The target is a cupin type-2 domain-containing protein from unclassified Acidobacteriota: MMLLMRIDRWDVRRDGPLSEAALQRKLQALGYQVTARTYSSGSASPTCTDSKERIEAVVHGLVKVSIDGEAAILTAGDVVYVPRGAVRRVEVVGTNSAHCLEAVYQTDEDEVA

The starting binder is a nanobody, numbered sequentially rather than by an antibody scheme: DVQLVESGGGLVQAGGSLGLSCAASGTKIALADMGWYRQAPGKQREMVATSDIFVRTNYADSAKGRFTISRDNAKNTVYLQMNSLKPEDTAVYYCNYRKPVTVSGTVDYWGQGTQVTVSS

In silico complex, binder last:
């Protein structure tokens, strides 16, 4: 059965040591603008949609990411692609906070939707 | 509108090398899975190599170790370096753009193809 969510997992042999800076550099190399966000234990993002493509990436902690009714549990080094227009929610799992990188693809005016 | 333009095809002797390019316009390849496919006369089109949105690559068994897909998102171009070419690699090579529209949906575009002919 093919998974519907597009997830990439950090592999030290391929990607080198995991760190927030290394993960940020990888996302920036893909063309995304990256900001950090920390979620408190027991918290969740609002369910929302966005007109731009996004990546949710985990630096530390454990989160459940829901996209258009599909969900996956992510931990350090995991990233998930969020297509524009998809309904998204991020929930912290367990008793610890989660530190994430939120990446937005900012394209110039010549992109066609 | 999306356009994909392949180039770099031609005639080459067995054992030789060719580099193919696919220049995209009207979209950004950074947001898409890109691929090279080929079709020989009388055969179905087959996957040769793919590069996904995370720049992870996959190869057909016939291409492994000889062909390399790469991309330059800034130049909006995908490449296929073909080494150790064999007569059975003779085909029209097509660039493919496949963009997820939703988690389960895709948008799919093809180039017009470039001929690769490998003489024995």
């Amino acid at each position: 059965m093919m998974l519907l969510m597009r997830i990439d997992r950090w592999d030290v042999r391929r990607d080198g040591p995991l760190s927030e800076a290394a993960l940020q550099r990888k996302l920036q190399a893909l063309g995304y603008q990256v900001t950090a966000r920390t979620y408190s234990s027991g918290s969740a993002s609002p369910t929302c949609t966005d007109s731009k493509e996004r990546i949710e990436a985990v630096v530390h902690g454990l989160v459940k990411v829901s996209i258009d009714g599909e969900a996956a549990i992510l931990t350090a080094g995991d990233v998930v692609y969020v297509p524009r227009g998809a309904v998204r929610r991020v929930e912290v799992v367990g008793t610890n906070s989660a530190h994430c990188l939120e990446a937005v693809y900012q394209t110039d005016e010549d992109e066609v939707a | 509108d999306v356009q994909l333009v392949e180039s770099g095809g031609g005639l080459v002797q067995a054992g030789g090398s060719l580099g193919l390019s696919c220049a995209a316009s009207g979209t950004k390849i950074a947001l898409a899975d890109m691929g090279w496919y080929r079709q020989a006369p009388g055969k179905q089109r087959e996957m040769v190599a793919t590069s996904d949105i995370f720049v992870r690559t996959n190869y057909a068994d016939s291409a492994k170790g000889r062909f390399t897909i790469s991309r330059d998102n800034a130049k909006n171009t995908v490449y296929l370096q073909m080494n150790s070419l064999k007569p059975e690699d003779t085909a029209v090579y097509y660039c493919n753009y496949r963009k997820p529209v939703t988690v389960s949906g895709t948008v799919d575009y093809w180039g017009q193809g470039t001929q690769v002919t490998v003489s024995s």

The site spans several target strands and their surroundings. From the binder's CDR2, I53 and F54 lie against target R6 and Y81. In CDR1, A30 and L31 meet target Y105, while V103 in CDR3 reaches target M5 and I67. Salt bridges join binder K28 to target D108, binder D33 to target R6, binder R56 to target D8, and binder K99 to target E53.

All structures and binding effects here are computed, and none has been tested experimentally. Each variant makes two swaps in the working design, the best binder so far.

## Variant 1: A30→D and R56→L

With A30→D and R56→L, predicted binding worsens sharply. Leucine cannot keep R56's salt bridge to target D8, and aspartate brings a charge to where alanine lies against target Y105. Either could hurt, but the variant has no reliable pose to inspect. The starting sequence stays.

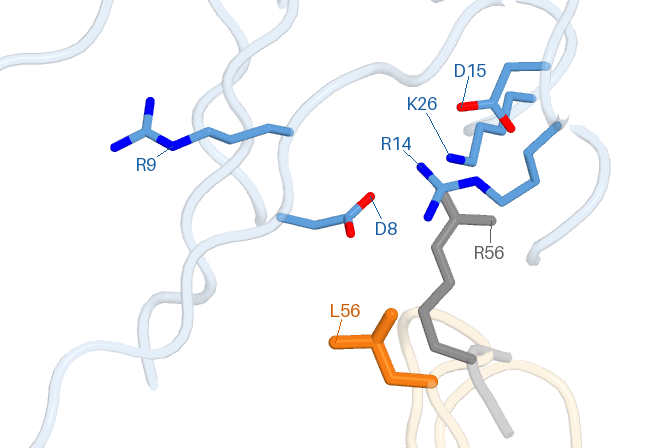
R56→L near target D8, R14 and D15, with the old side chain gray, the new one orange and target residues blue. Here and below, any dashes link polar atoms that lie close in one sampled model; the discussion ignores those that don't recur across predictions.

## Variant 2: K28→R and K99→E

Once K28→R and K99→E are made, the binder is predicted to hold the target far more loosely. Arginine preserves the charge facing target D108, whereas glutamate turns attraction to target E53 into likely repulsion. That makes the charge reversal the stronger suspect, though no dependable pose confirms it. Both swaps are dropped.

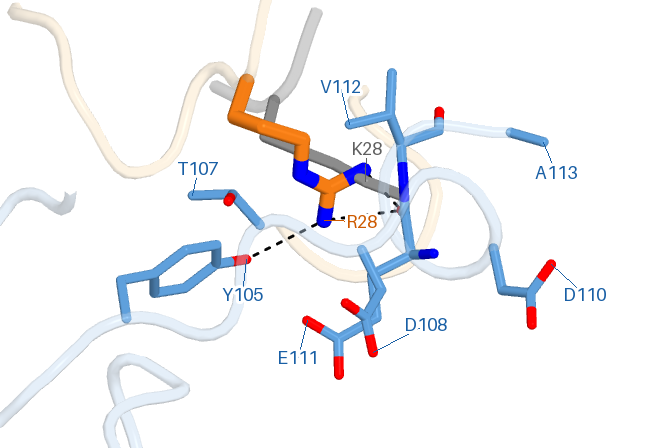
K28→R near target Y105, D108 and D110.

## Variant 3: D33→H and I53→V

Think of D33→H with I53→V as a large downgrade to predicted binding. Histidine lacks the negative charge that pairs with target R6, and valine offers less surface to target R6 and Y81. The binder's placement becomes uncertain, so these explanations are inferences. Neither swap is kept.

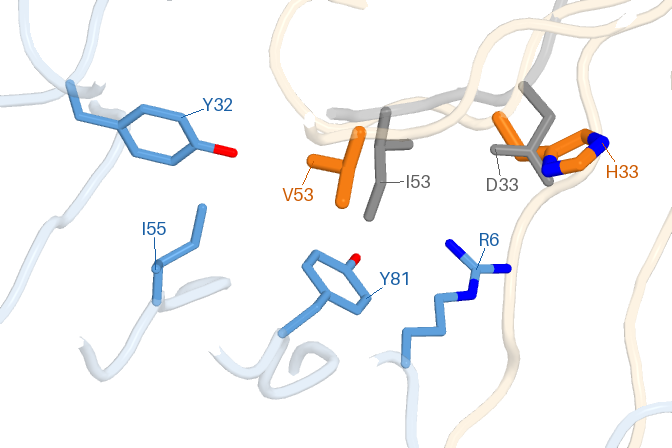
I53→V and D33→H near target R6, Y32, I55 and Y81.

## Variant 4: D52→M and T102→D

For D52→M and T102→D, the prediction is much weaker binding. Binder D52 only grazes target R6, as binder T102 does target D68 and P83. Such light contacts do not explain the loss, and the variant cannot be placed reliably. The working design stands.

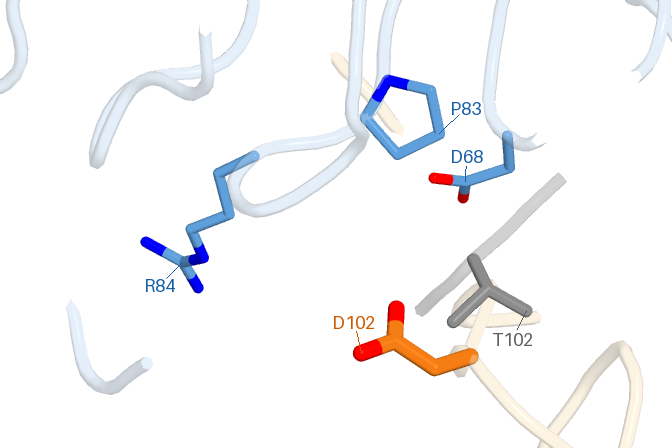
T102→D, laid onto the earlier design's pose, near target D68, P83 and R84.

## Variant 5: L31→R and K99→S

Once it carries L31→R and K99→S, the binder is expected to bind more loosely. Arginine keeps leucine's packing against target E53 and Y105 and forms a salt bridge to that glutamate, but sits near the positive target R84. Serine gives up K99's bridge, and binder K28 loses its own to target D108. The new charge pair apparently does not cover these costs, and the variant is set aside.

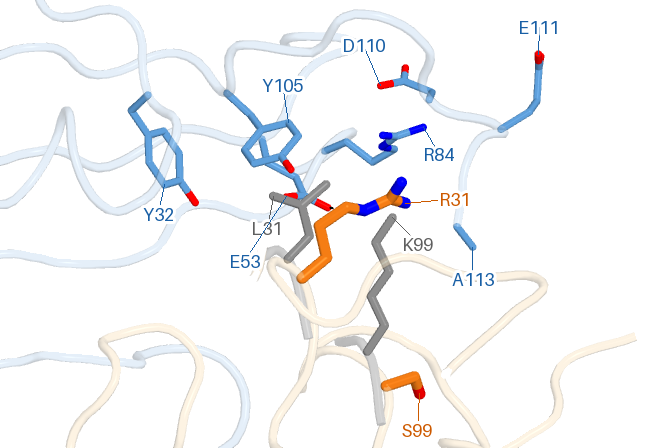
L31→R and K99→S near target E53, R84 and Y105.

## Variant 6: L31→E and F54→L

Read L31→E with F54→L as a steep drop in modeled affinity. Glutamate would bring like charge toward target E53, while leucine probably covers less of the patch that the F54 ring occupies on target R6, I7, D8, V79 and Y81. No trustworthy pose emerges, and both swaps are discarded.

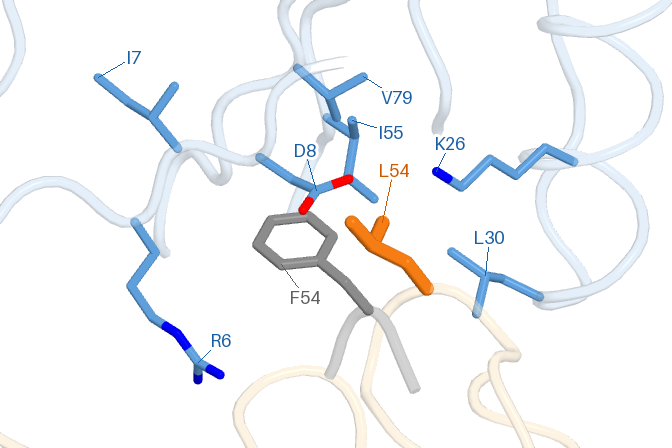
F54→L near target R6, I7, D8 and V79.

## Variant 7: S104→Y and G105→F

With S104→Y and G105→F, predicted binding improves. Neither original residue touches the target steadily. The tyrosine now rests against target M1 and E70 and hydrogen-bonds to the latter, which binder V103 also reaches. The phenylalanine only brushes target L4. Tyrosine's ring and hydroxyl offer the clearer explanation, although the swaps are not tested separately. Both enter the working design.

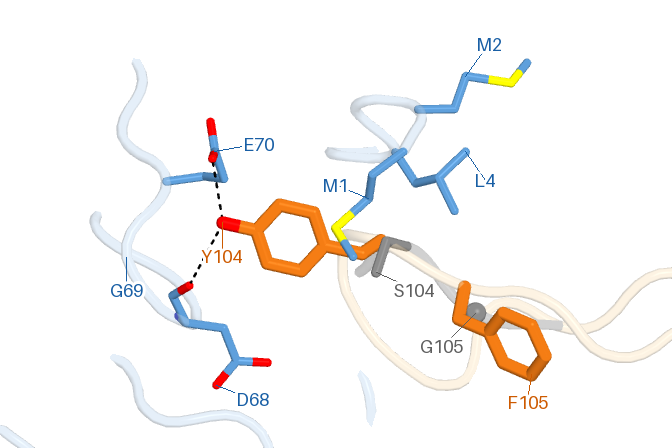
S104→Y and G105→F near target M1, L4 and E70.

## Variant 8: D33→Y and K99→Y

Once D33→Y and K99→Y are introduced, the modeled grip on the target is far looser. Uncharged rings cannot reproduce the salt bridges to target R6 and E53, and their bulk may be hard to accommodate. The variant finds no convincing pose and is dropped.

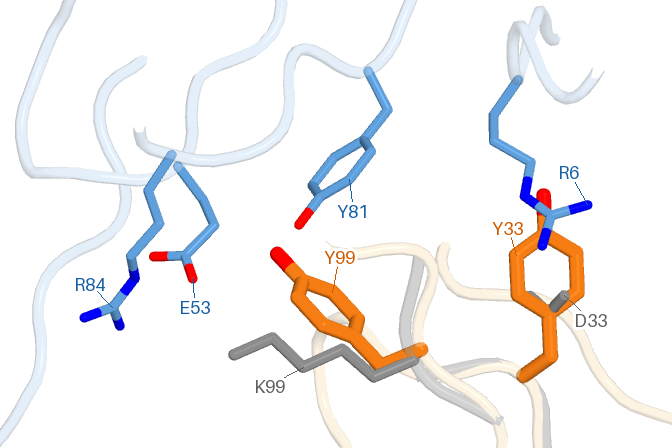
K99→Y and D33→Y, laid onto the earlier design's pose, near target R6, E53, Y81 and R84.

## Variant 9: K28→R and F105→G

Think of K28→R with F105→G as a downgrade to predicted binding. Arginine lies against target Y105 instead of pairing with target D108, and glycine loses the faint touch on target L4. Binder V103 also loses its backbone hydrogen bond to target L4 and its packing on target I67. Glycine may loosen CDR3, though either swap could be responsible. Binder K28 and F105 remain.

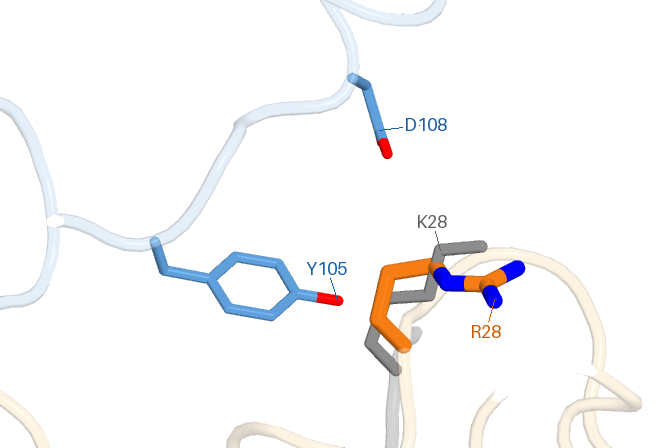
K28→R near target Y105 and D108.

## Variant 10: K28→I and F54→P

For K28→I and F54→P, computed binding worsens greatly. Isoleucine removes the charge facing target D108. Proline removes the ring lying across the target's strands and may also distort CDR2. The resulting pose is uncertain, and the working design is unchanged.

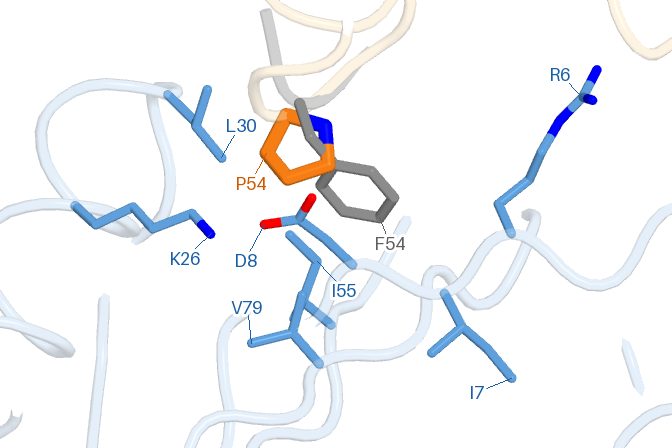
F54→P, laid onto the earlier design's pose, near target R6, I7, D8 and V79.

## Variant 11: I53→F and V103→I

Once I53→F and V103→I are in place, the binder is predicted to bind much more loosely. Phenylalanine reaches further, to target D8, I55, V79 and V80, but the pose shifts: binder F54 leaves target R6 and I7, and binder L31 leaves target Y105. The new isoleucine lacks valine's backbone hydrogen bond to target L4 and its contact with target M5. The added contacts seem to displace more useful ones, and neither swap stays.

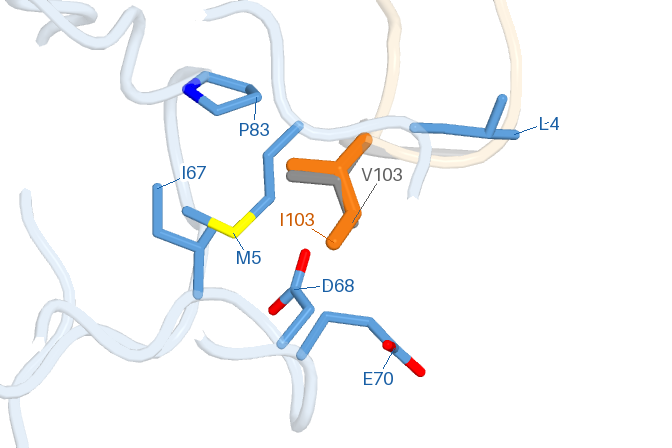
V103→I near target L4, M5, I67 and E70.

## Variant 12: P100→V and T106→S

Read P100→V with T106→S as an upgrade to modeled binding. Proline rests on target Y81, whereas valine settles against target L4 and R6, and binder V103 gains contact with target L3. Serine, like threonine, only skims target L4. Removing proline's constraint may let CDR3 fit the target's N-terminal stretch better. Both swaps carry forward.

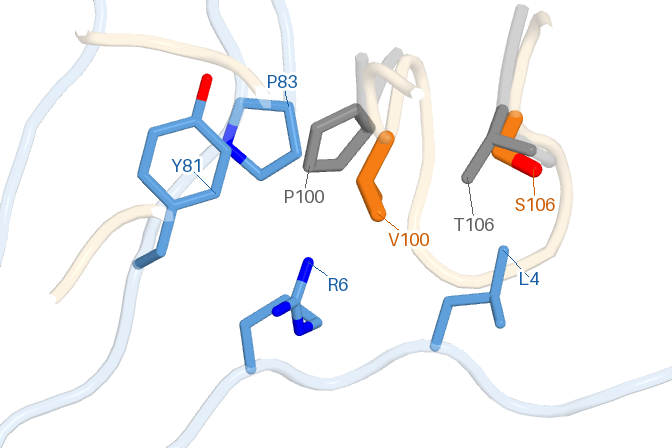
P100→V and T106→S near target L4, R6, Y81 and P83.

## Variant 13: F54→L and Y104→D

With F54→L and Y104→D, predicted binding falls steeply. Leucine again replaces the ring on the target's strands, and aspartate would face target E70 with a like charge where tyrosine offers packing and a hydrogen bond. Both are plausible causes, with no reliable pose to check. The variant is discarded.

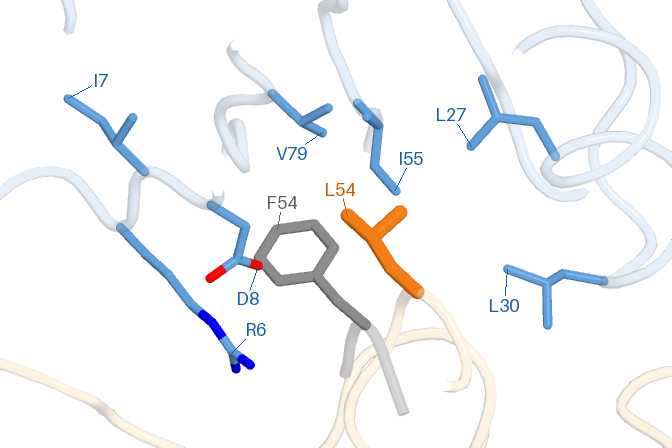
F54→L near target R6, I7, D8 and V79.

## Variant 14: I53→Y and V101→M

Once I53→Y and V101→M are made, expected binding is far weaker. Beyond isoleucine's contact with target Y81, tyrosine adds hydrogen bonds to the target backbone at R6, V79 and Y81. Methionine, like valine, hardly meets the target. As with I53→F, binder F54 loses target R6 and I7, and binder L31 loses target Y105, suggesting that a ring at binder position 53 displaces its neighbors. Neither swap is kept.

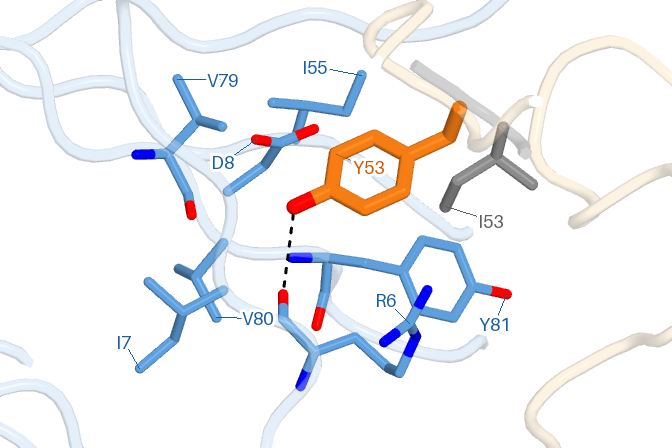
I53→Y near target R6, I55, V79 and Y81.

## Variant 15: F54→W and S106→Y

Think of F54→W with S106→Y as an upgrade to predicted binding. Tryptophan keeps the contacts with target R6, I7, D8 and V79 and extends to target L30, I55, V80 and Y81. Tyrosine turns a glancing touch on target L4 into packing. Both may help by covering more nonpolar surface, and both join the working design.

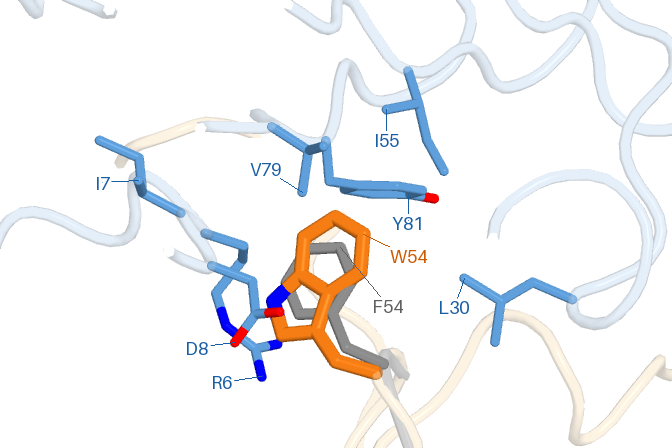
F54→W near target R6, L30, I55, V79 and Y81.

## Variant 16: L31→F and F105→M

For L31→F and F105→M, predicted binding holds about level. The new ring adds target Y32 and Y81 to leucine's contacts, and methionine brushes target L4 as its predecessor does. The extra contacts bring no clear benefit, so the working design stays.

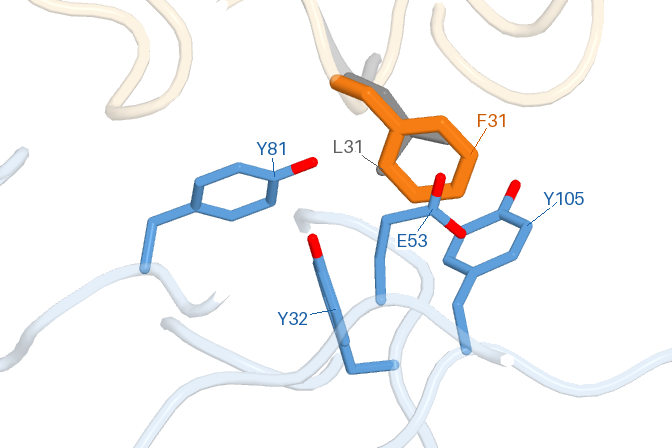
L31→F near target Y32, E53, Y81 and Y105.

## Variant 17: A30→S and V101→P

Once it carries A30→S and V101→P, the binder is predicted to bind more loosely. Serine adds a hydrogen bond to target Y105, and proline makes only faint contact. However, binder K99 loses its bridge to target E53, and binder V100 leaves target R6, perhaps because proline reshapes CDR3. Both swaps are dropped.

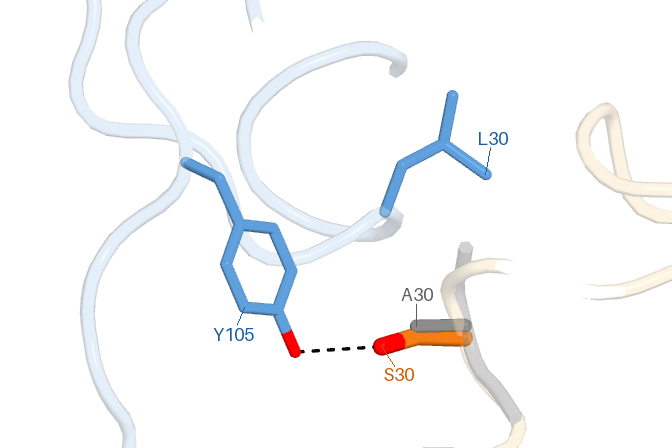
A30→S near target L30 and Y105.

## The resulting design

The best design carries F54→W, P100→V, S104→Y, G105→F and T106→Y (by way of serine), and is predicted to bind far better than the start, with a confidently modeled interface.

Its sequence is: DVQLVESGGGLVQAGGSLGLSCAASGTKIALADMGWYRQAPGKQREMVATSDIWVRTNYADSAKGRFTISRDNAKNTVYLQMNSLKPEDTAVYYCNYRKVVTVYFYVDYWGQGTQVTVSS

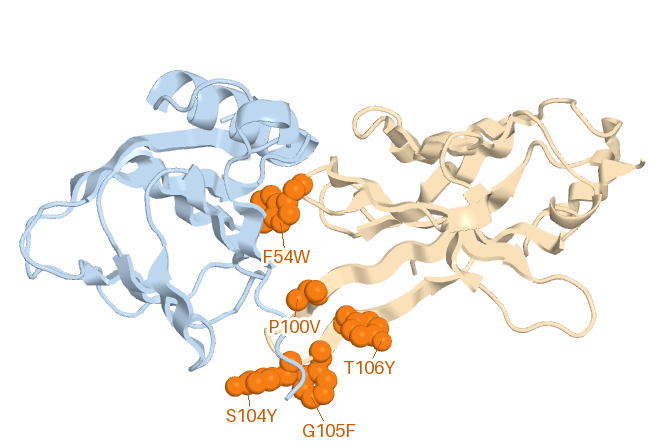
The final complex, with the target pale blue, the binder pale orange and side chains that differ from the start as orange spheres.

Because the swaps come in pairs, preferences at single positions are inferred. The predictions favor a large aromatic at binder position 54, spread over the target's strands, beside isoleucine at 53 and a nonpolar residue at 31. They also favor keeping binder D33, R56 and K99 opposite target R6, D8 and E53, respectively. In CDR3, they favor valines at 100 and 103 along the target's N-terminal stretch, tyrosine at 104 against target E70, and tyrosine at 106 against target L4.

The predictions argue against removing or reversing those binder charges, shrinking position 54, putting a ring at 53, introducing acids at 31 or 104, or placing proline at 101. On this target, a new contact appears most useful when it leaves the existing packing and charge pairs largely in place.